# Tuning a nanobody against aminodeoxychorismate/anthranilate synthase component 2

The bacterial target: MPLLGICLGHQSIGYAFGGEVVRAERIMHGKVSPVEHDGKTIFAGLPNPFPAGRYHSLLVRPESLPSCLEVSARTAEGEIMGLRHRDYPVEGIQFHPESVLTPQGKRIFRNFLKHIRRKEHG

The starting nanobody: QVQLVESGGGMVQPGGSLRLSCAASGFTFSDYNMSWVRRAPGKGPEWVSYISKDSSQILYADSVKGRFTISRDNAKNTLYLQMNSLKPEDTALYYCARLYKDPSRPPYWGQGTQVTVSS

The predicted pose of the binder on its target:
């Protein structure tokens, strides 16, 4: 079953696969950050970086990330903003694609739906 | 040897100006997007400004827009931050950060240069 986890869902994916969820060094309450990404799956065709709205006090710790997860997006501070399971169709994003502070957010949802449909028919 | 060496920090009064430099060596500077990140006393890191490898895309944190200007000189392997109208809340250790297109690589930071804004 394809899954896209957002904010708490992203952190749950990190935790479920053996990662750590820790307190962020800076709490984000409605702040915009530029997010760099790998241009794959949900990030296909997006500007790089793109502005993303953030509303969180917790993060997935980069240093203990399990090998089955890869980082798909990150900030200049080194914070993980996106995760992808290497084998399963499971992705997470820490930022809020639904926020008005994330102008490209609808493209993330559309890319996810395209990715699911290609896997179903392929 | 990958090295990023920040310089140009110092003590200034509110309203003053400083120009930070970041000298890059040990890699092809022109292949990398760069940022400035700062760490105020007792606080976590805060992104300040971003510049793409060809300077075609430039971004600023809201807290510094209109006061700070990021630039780079790829021929000299140097990143710059012009800081005008400095405020006490700009007091921090300022790092330049080498970014990657591939987010699986963490950013590489220099050692930082201290900026202190006080009367």
């Amino acid at each position: 079953m394809p899954l896209l986890g957002i904010c708490l869902g992203h952190q749950s994916i990190g935790y479920a696969f053996g990662g750590e969820v820790v307190r962020a060094e800076r709490i984000m309450h409605g702040k915009v950050s530029p997010v760099e990404h790998d241009g794959k799956t949900i990030f296909a065709g997006l500007p790089n970086p793109f502005p993303a709205g953030r509303y969180h006090s917790l993060l997935v710790r980069p240093e203990s990330l399990p090998s089955c997860l890869e980082v798909s997006a990150r900030t200049a501070e080194g914070e993980i903003m996106g995760l992808r399971h290497r084998d399963y169709p499971v992705e997470g994003i820490q930022f809020h694609p639904e926020s008005v502070l994330t102008p490209q957010g609808k493209r993330i949802f559309r890319n996810f739906l395209k990715h699911i449909r290609r896997k179903e028919h392929g | 040897q990958v090295q990023l060496v920040e310089s140009g920090g110092g003590m200034v009064q509110p309203g003053g100006s400083l120009r930070l430099s970041c000298a890059a060596s040990g890699f092809t500077f022109s292949d990398y997007n760069m940022s400035w990140v700062r760490r105020a006393p007792g606080k976590g890191p805060e992104w300040v400004s971003y510049i793409s490898k060809d300077s075609s895309q430039i971004l600023y944190a809201d807290s510094v827009k209109g006061r700070f200007t990021i630039s780079r000189d790829n021929a000299k392997n140097t990143l710059y931050l012009q800081m005008n109208s400095l405020k006490p809340e700009d007091t921090a250790l300022y790092y330049c950060a080498r970014l990657y297109k591939d987010p699986s690589r963490p950013p590489y930071w220099g050692q930082g240069t201290q900026v202190t804004v006080s009367s």

The site spans target strands around P34 to H37 and L69 to T75, with neighbouring loops, and is rich in acidic side chains. The nanobody's third binding loop, CDR3, lies against these strands, while its framework reaches target E25, R26 and E77.

Numbering is sequential along each chain, with no antibody scheme, and residues belong to the nanobody unless marked as the target's. All structures and effects described here are computed, not measured. Each trial is compared with the reference, the best design so far.

## 1. L99->V

Problem: What happens when L99->V shortens a hydrophobic side chain in CDR3?

Solution: The substitution is predicted to be tolerated, ranking about level, and the reference stays. L99 rests against target E36 and A76, whereas valine reaches only the glutamate. The alanine contact seems dispensable here.

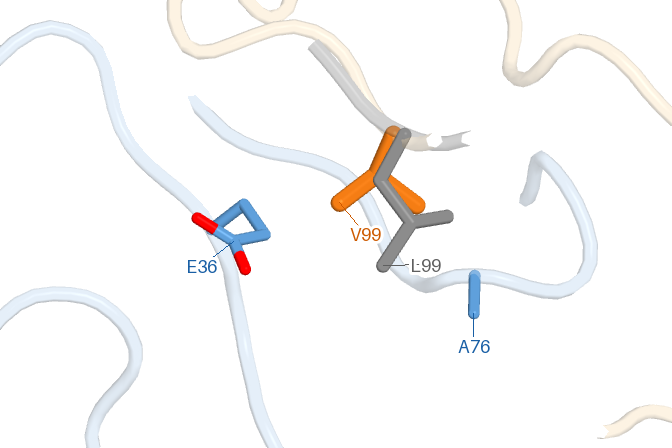
L99->V beside target E36 and A76, with the old side chain gray, the new one orange and target residues blue. The close-ups each come from a single predicted structure, whose polar contacts are dashed; the description keeps to bonds found in a majority of the models.

## 2. P106->R

Problem: How does P106->R, which adds a positive charge to CDR3, fare?

Solution: It ranks higher and becomes the reference. Proline only grazes target R74, while the longer arginine forms a salt bridge with target E63. That attraction probably outweighs the cost of lying near the like charge of target R74.

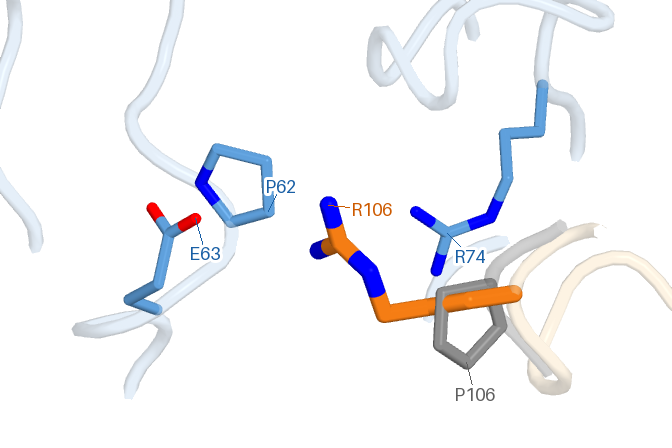
P106->R with target P62, E63 and R74.

## 3. R105->E

Problem: Next door in CDR3, what does reversing a charge with R105->E do?

Solution: It is predicted to impair binding severely. Arginine makes only faint contact with target R74, and the variant gains a backbone hydrogen bond there, so the contacts do not explain the drop. An extra negative charge may be unwelcome near this acidic site.

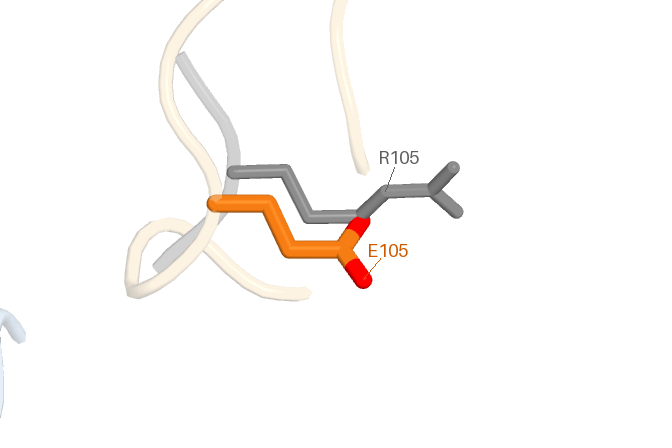
R105->E, with no target residue close enough to be drawn.

## 4. P103->Q

Problem: What follows when P103->Q puts a flexible, polar side chain in CDR3?

Solution: The variant ranks far lower. P103 nestles among target H37, D38, V71, S72 and A73, with a backbone hydrogen bond to target R74. With glutamine, the nanobody cannot be placed reliably, which suggests that this niche prefers a nonpolar occupant.

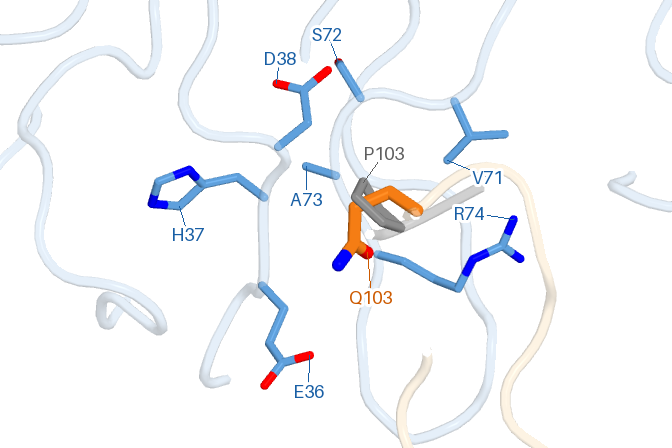
P103->Q among target E36 to D38 and V71 to R74.

## 5. N33->T

Problem: In CDR1, how does N33->T, an exchange of small polar residues, compare?

Solution: It is predicted to be very damaging. Asparagine brushes target E36, whereas threonine leans on target P49. Y50 and Y100 gain contacts, but R39 loses its salt bridge to target E25, P45 leaves that same residue, and P107 leaves target R74. The whole nanobody may sit less favourably.

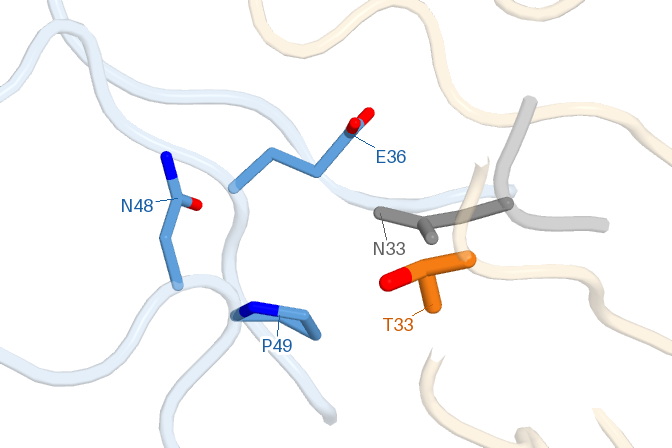
N33->T with target E36, N48 and P49.

## 6. L99->N

Problem: What is the effect of L99->N, which makes this CDR3 position polar at a similar size?

Solution: The design ranks lower. Asparagine hydrogen-bonds to target E36, but neither it nor framework V37 now packs against target A76. In this reference, the new bond apparently fails to repay the lost packing.

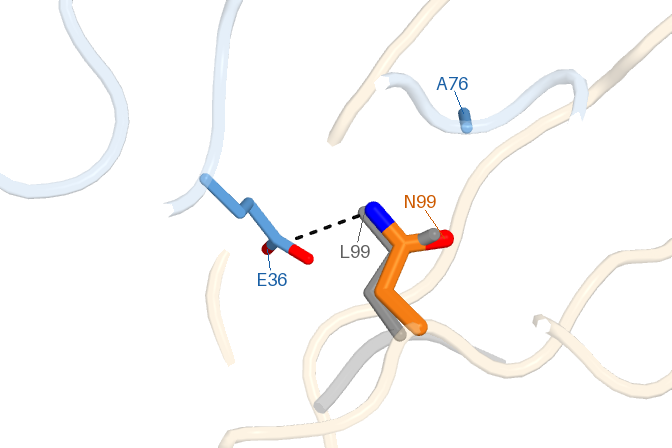
L99->N beside target E36 and A76.

## 7. Y100->K

Problem: Y100->K trades an aromatic ring in CDR3 for a positive charge. Where does it rank?

Solution: It ranks below the reference. Both side chains merely skim target E36, so lysine gains no salt bridge. The cost may be indirect: P107 loses contact with target R74, and framework W109 loses its hydrogen bond to the backbone of target A76.

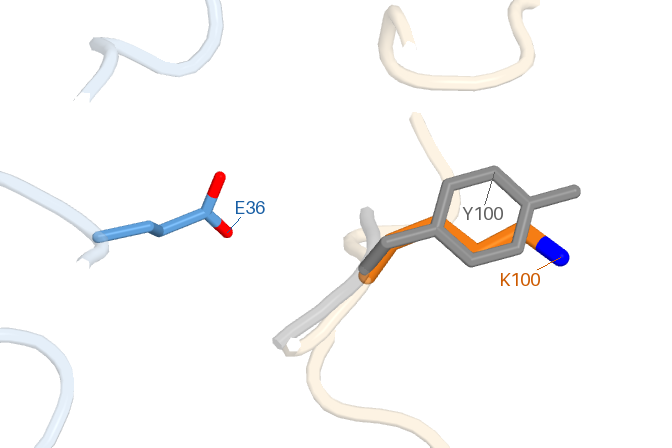
Y100->K near target E36.

## 8. P103->R

Problem: How does CDR3 respond to the long, charged side chain of P103->R?

Solution: The substitution is predicted to be highly damaging. Proline's close fit between the target strands gives way to a complex with no dependable arrangement. Although target D38 is nearby, a charged group is probably hard to accommodate in this niche.

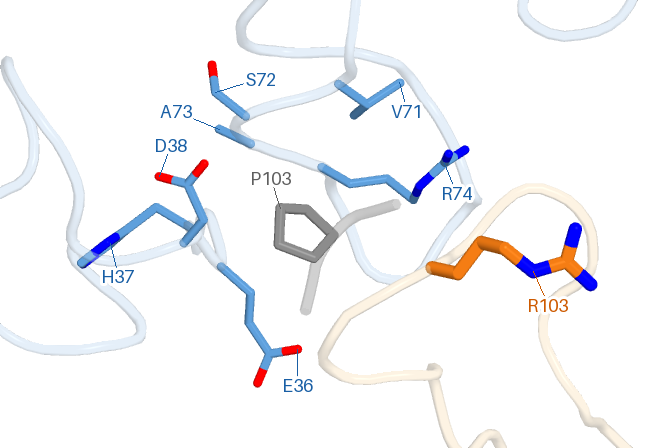
P103->R laid onto the earlier design's pose, among target E36 to D38 and V71 to R74.

## 9. P107->F

Problem: What does an aromatic ring do late in CDR3, with P107->F?

Solution: The ranking falls sharply. P107 lies against target R74, A76 and G78, while the variant's position on the target is uncertain. Phenylalanine may be too bulky, or the loop may need proline's rigidity.

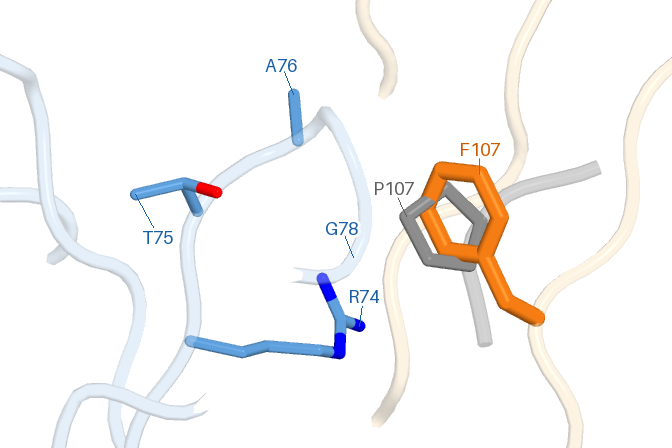
P107->F with target R74, T75, A76 and G78.

## 10. N33->H and P103->L

Problem: What comes of pairing N33->H in CDR1 with P103->L in CDR3?

Solution: The pair is predicted to improve binding, and both enter the reference. Histidine lightly touches target E36 and N48. Leucine keeps proline's contacts and adds packing against target R74. Y100 also engages target E36 and R74, while P107 releases target R74 and A76, and R106 no longer lies close to that arginine. A larger hydrophobic residue plausibly suits position 103, but neither substitution is tested alone.

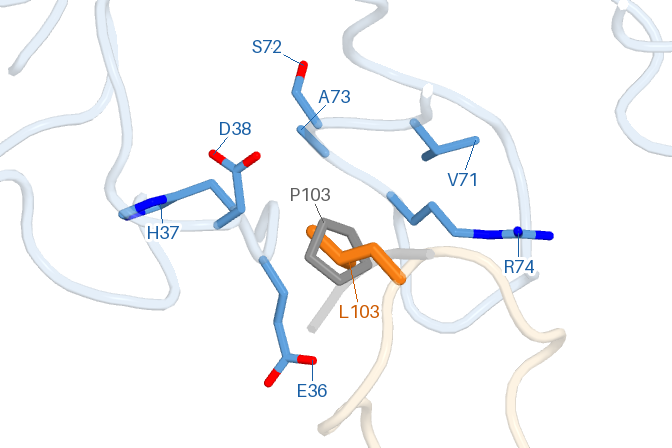
P103->L among target E36 to D38 and V71 to R74.

## 11. L99->N

Problem: How does L99->N in CDR3 behave in this new reference?

Solution: This time it is predicted to be tolerated, with little change in rank, and L99 stays. Leucine's packing against target E36 and A76 dwindles to a light touch on the glutamate. R105 gains a backbone hydrogen bond to target R74, which may compensate. A substitution's effect can depend on the surrounding sequence.

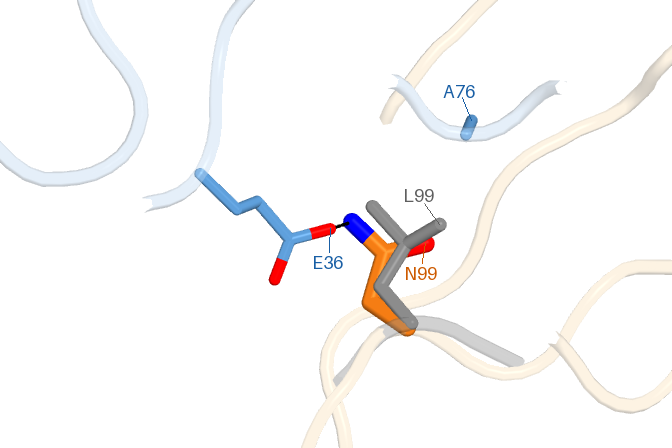
L99->N with target E36 and A76.

## 12. S104->N

Problem: What happens when S104->N lengthens a polar side chain in CDR3?

Solution: It is predicted to be advantageous and is carried forward. Serine hardly reaches target R74, whereas asparagine hydrogen-bonds to the backbone of target V71. An amide is a good partner for a strand's backbone, and here it seems to outweigh the hydrogen bonds lost by Y100 and W109.

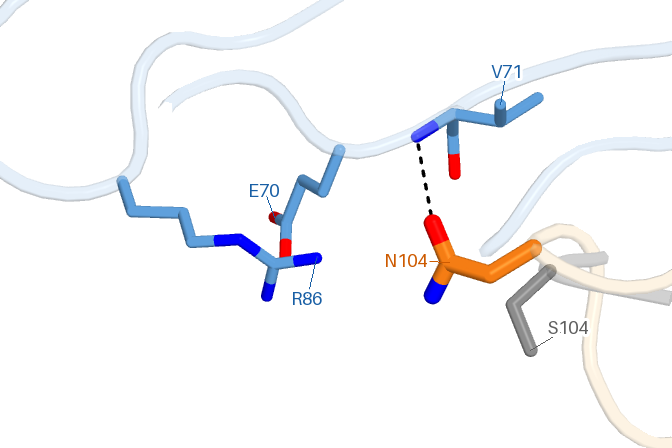
S104->N with target E70, V71 and R86.

## 13. Y50->F and L103->I

Problem: How do Y50->F, removing a hydroxyl in CDR2, and L103->I, moving a branch point in CDR3, fare together?

Solution: They rank far lower. In the reference, Y50 meets target P49 and L103 fits between the target strands, but the variant yields no trustworthy pose. Branching close to the backbone may fit poorly at 103, or the hydroxyl may matter. The trial cannot separate the two.

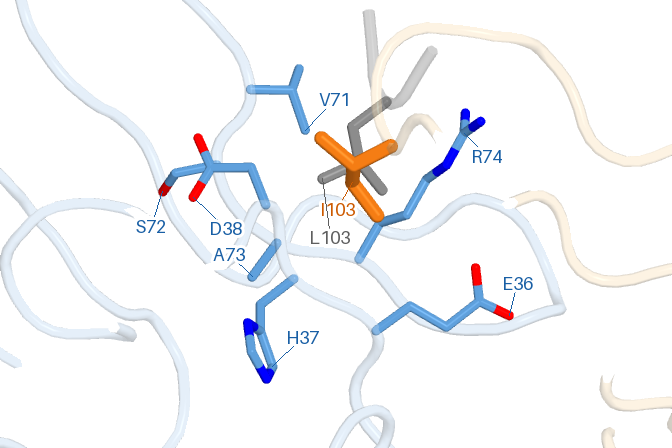
L103->I among target E36 to D38 and V71 to R74.

## 14. S35->W

Problem: What does S35->W, a large increase in size in CDR1, bring?

Solution: The variant ranks higher and takes over as the reference. Serine scarcely contacts target A76. Tryptophan spreads across target P34, E36, P49 and A76 and hydrogen-bonds to the glutamate. Y100 gives up contacts while L103 and P107 gain some. The broad ring probably fills spare room, with the target's prolines offering nonpolar surface.

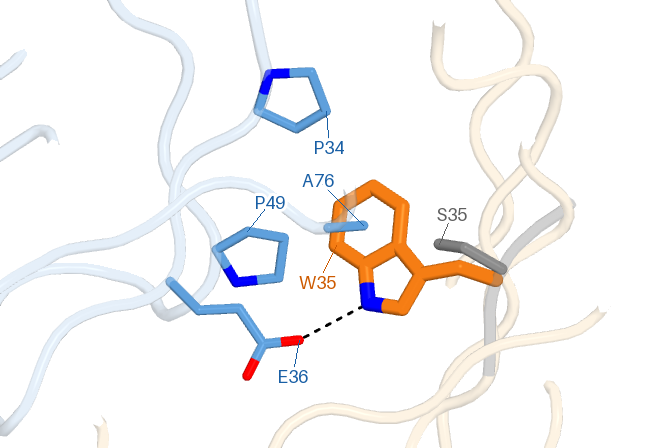
S35->W with target P34, E36, P49 and A76.

## 15. W35->S and L103->F

Problem: What if W35->S restores serine in CDR1 while L103->F adds a ring to CDR3?

Solution: Together they are predicted to impair binding greatly. Serine surrenders tryptophan's packing and hydrogen bond, and W47, N104 and P107 lose contacts too. Phenylalanine still occupies leucine's niche and keeps the backbone bond to target R74. Losing tryptophan is a plausible cause, though phenylalanine may contribute.

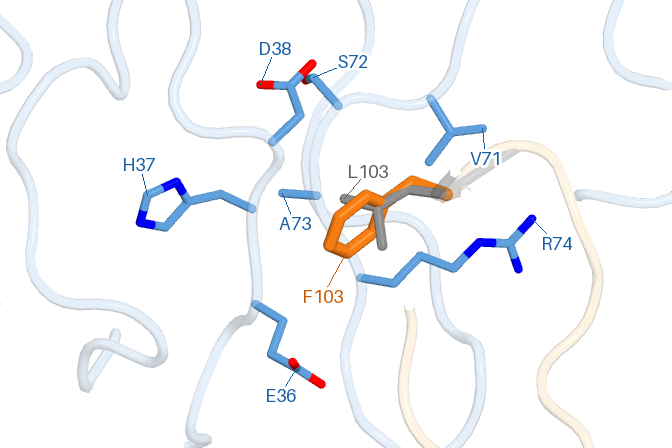
L103->F among target E36 to D38 and V71 to R74.

## 16. L99->E

Problem: How does a negative charge, introduced into CDR3 by L99->E, affect the design?

Solution: It ranks much lower. L99 sits against target E36, R74 and A76, and with glutamate no convincing complex emerges. Since neutral valine and asparagine cost less in earlier references, repulsion from target E36 or burial of a charge is a likely reason.

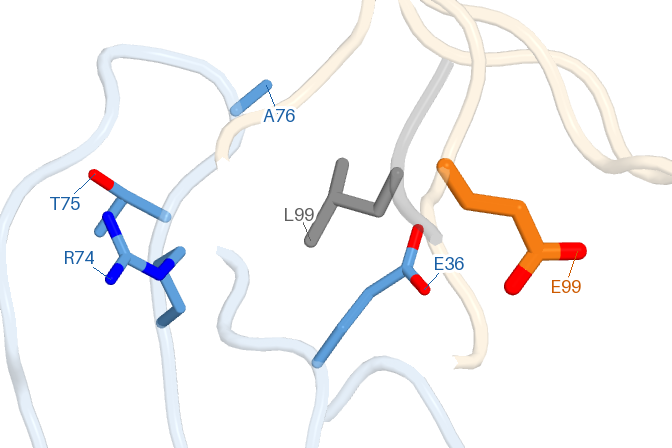
L99->E laid onto the earlier design's pose, with target E36, R74, T75 and A76.

## The resulting design

The overall best is the reference from trial 14, which carries N33->H, S35->W, P103->L, S104->N and P106->R. It ranks far higher than the start, and its interface is predicted with confidence.

Its sequence: QVQLVESGGGMVQPGGSLRLSCAASGFTFSDYHMWWVRRAPGKGPEWVSYISKDSSQILYADSVKGRFTISRDNAKNTLYLQMNSLKPEDTALYYCARLYKDLNRRPYWGQGTQVTVSS

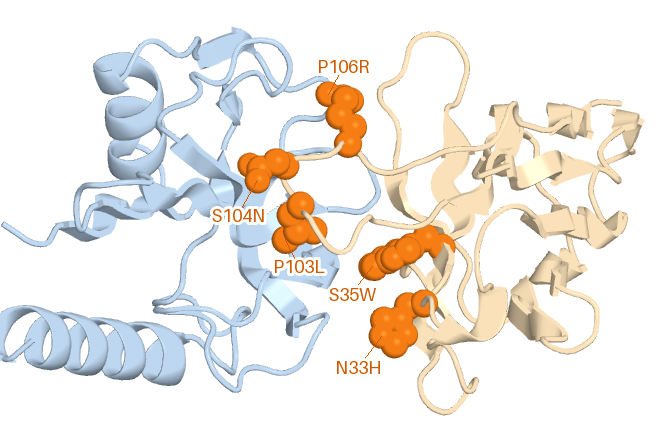
The whole final complex, with the target pale blue, the nanobody pale orange and side chains that differ from the start as orange spheres.

## What this target wants

The predictions favor a large aromatic residue at 35, covering target P34 and P49, and a well-fitting nonpolar one at 103, between target H37 and V71. Leucine serves there, though its gain is seen only alongside H33. They also favor an amide at 104 for the backbone of target V71 and a positive charge at 106 for target E63. Position 99 is best kept neutral, preferably hydrophobic, with tyrosine at 100 and proline at 107.

The framework supplies much of the remaining modelled interface, although these positions are never varied: R39 and E46 pair with target E25 and R26, while W47 and W109 lie against target E77.

The predictions argue against glutamate at 99 or 105, glutamine or arginine at 103, threonine at 33, lysine at 100, phenylalanine at 107, and F50 combined with I103. Even on this acidic surface, added positive charge appears to help only where it can reach a partner without disturbing the packing.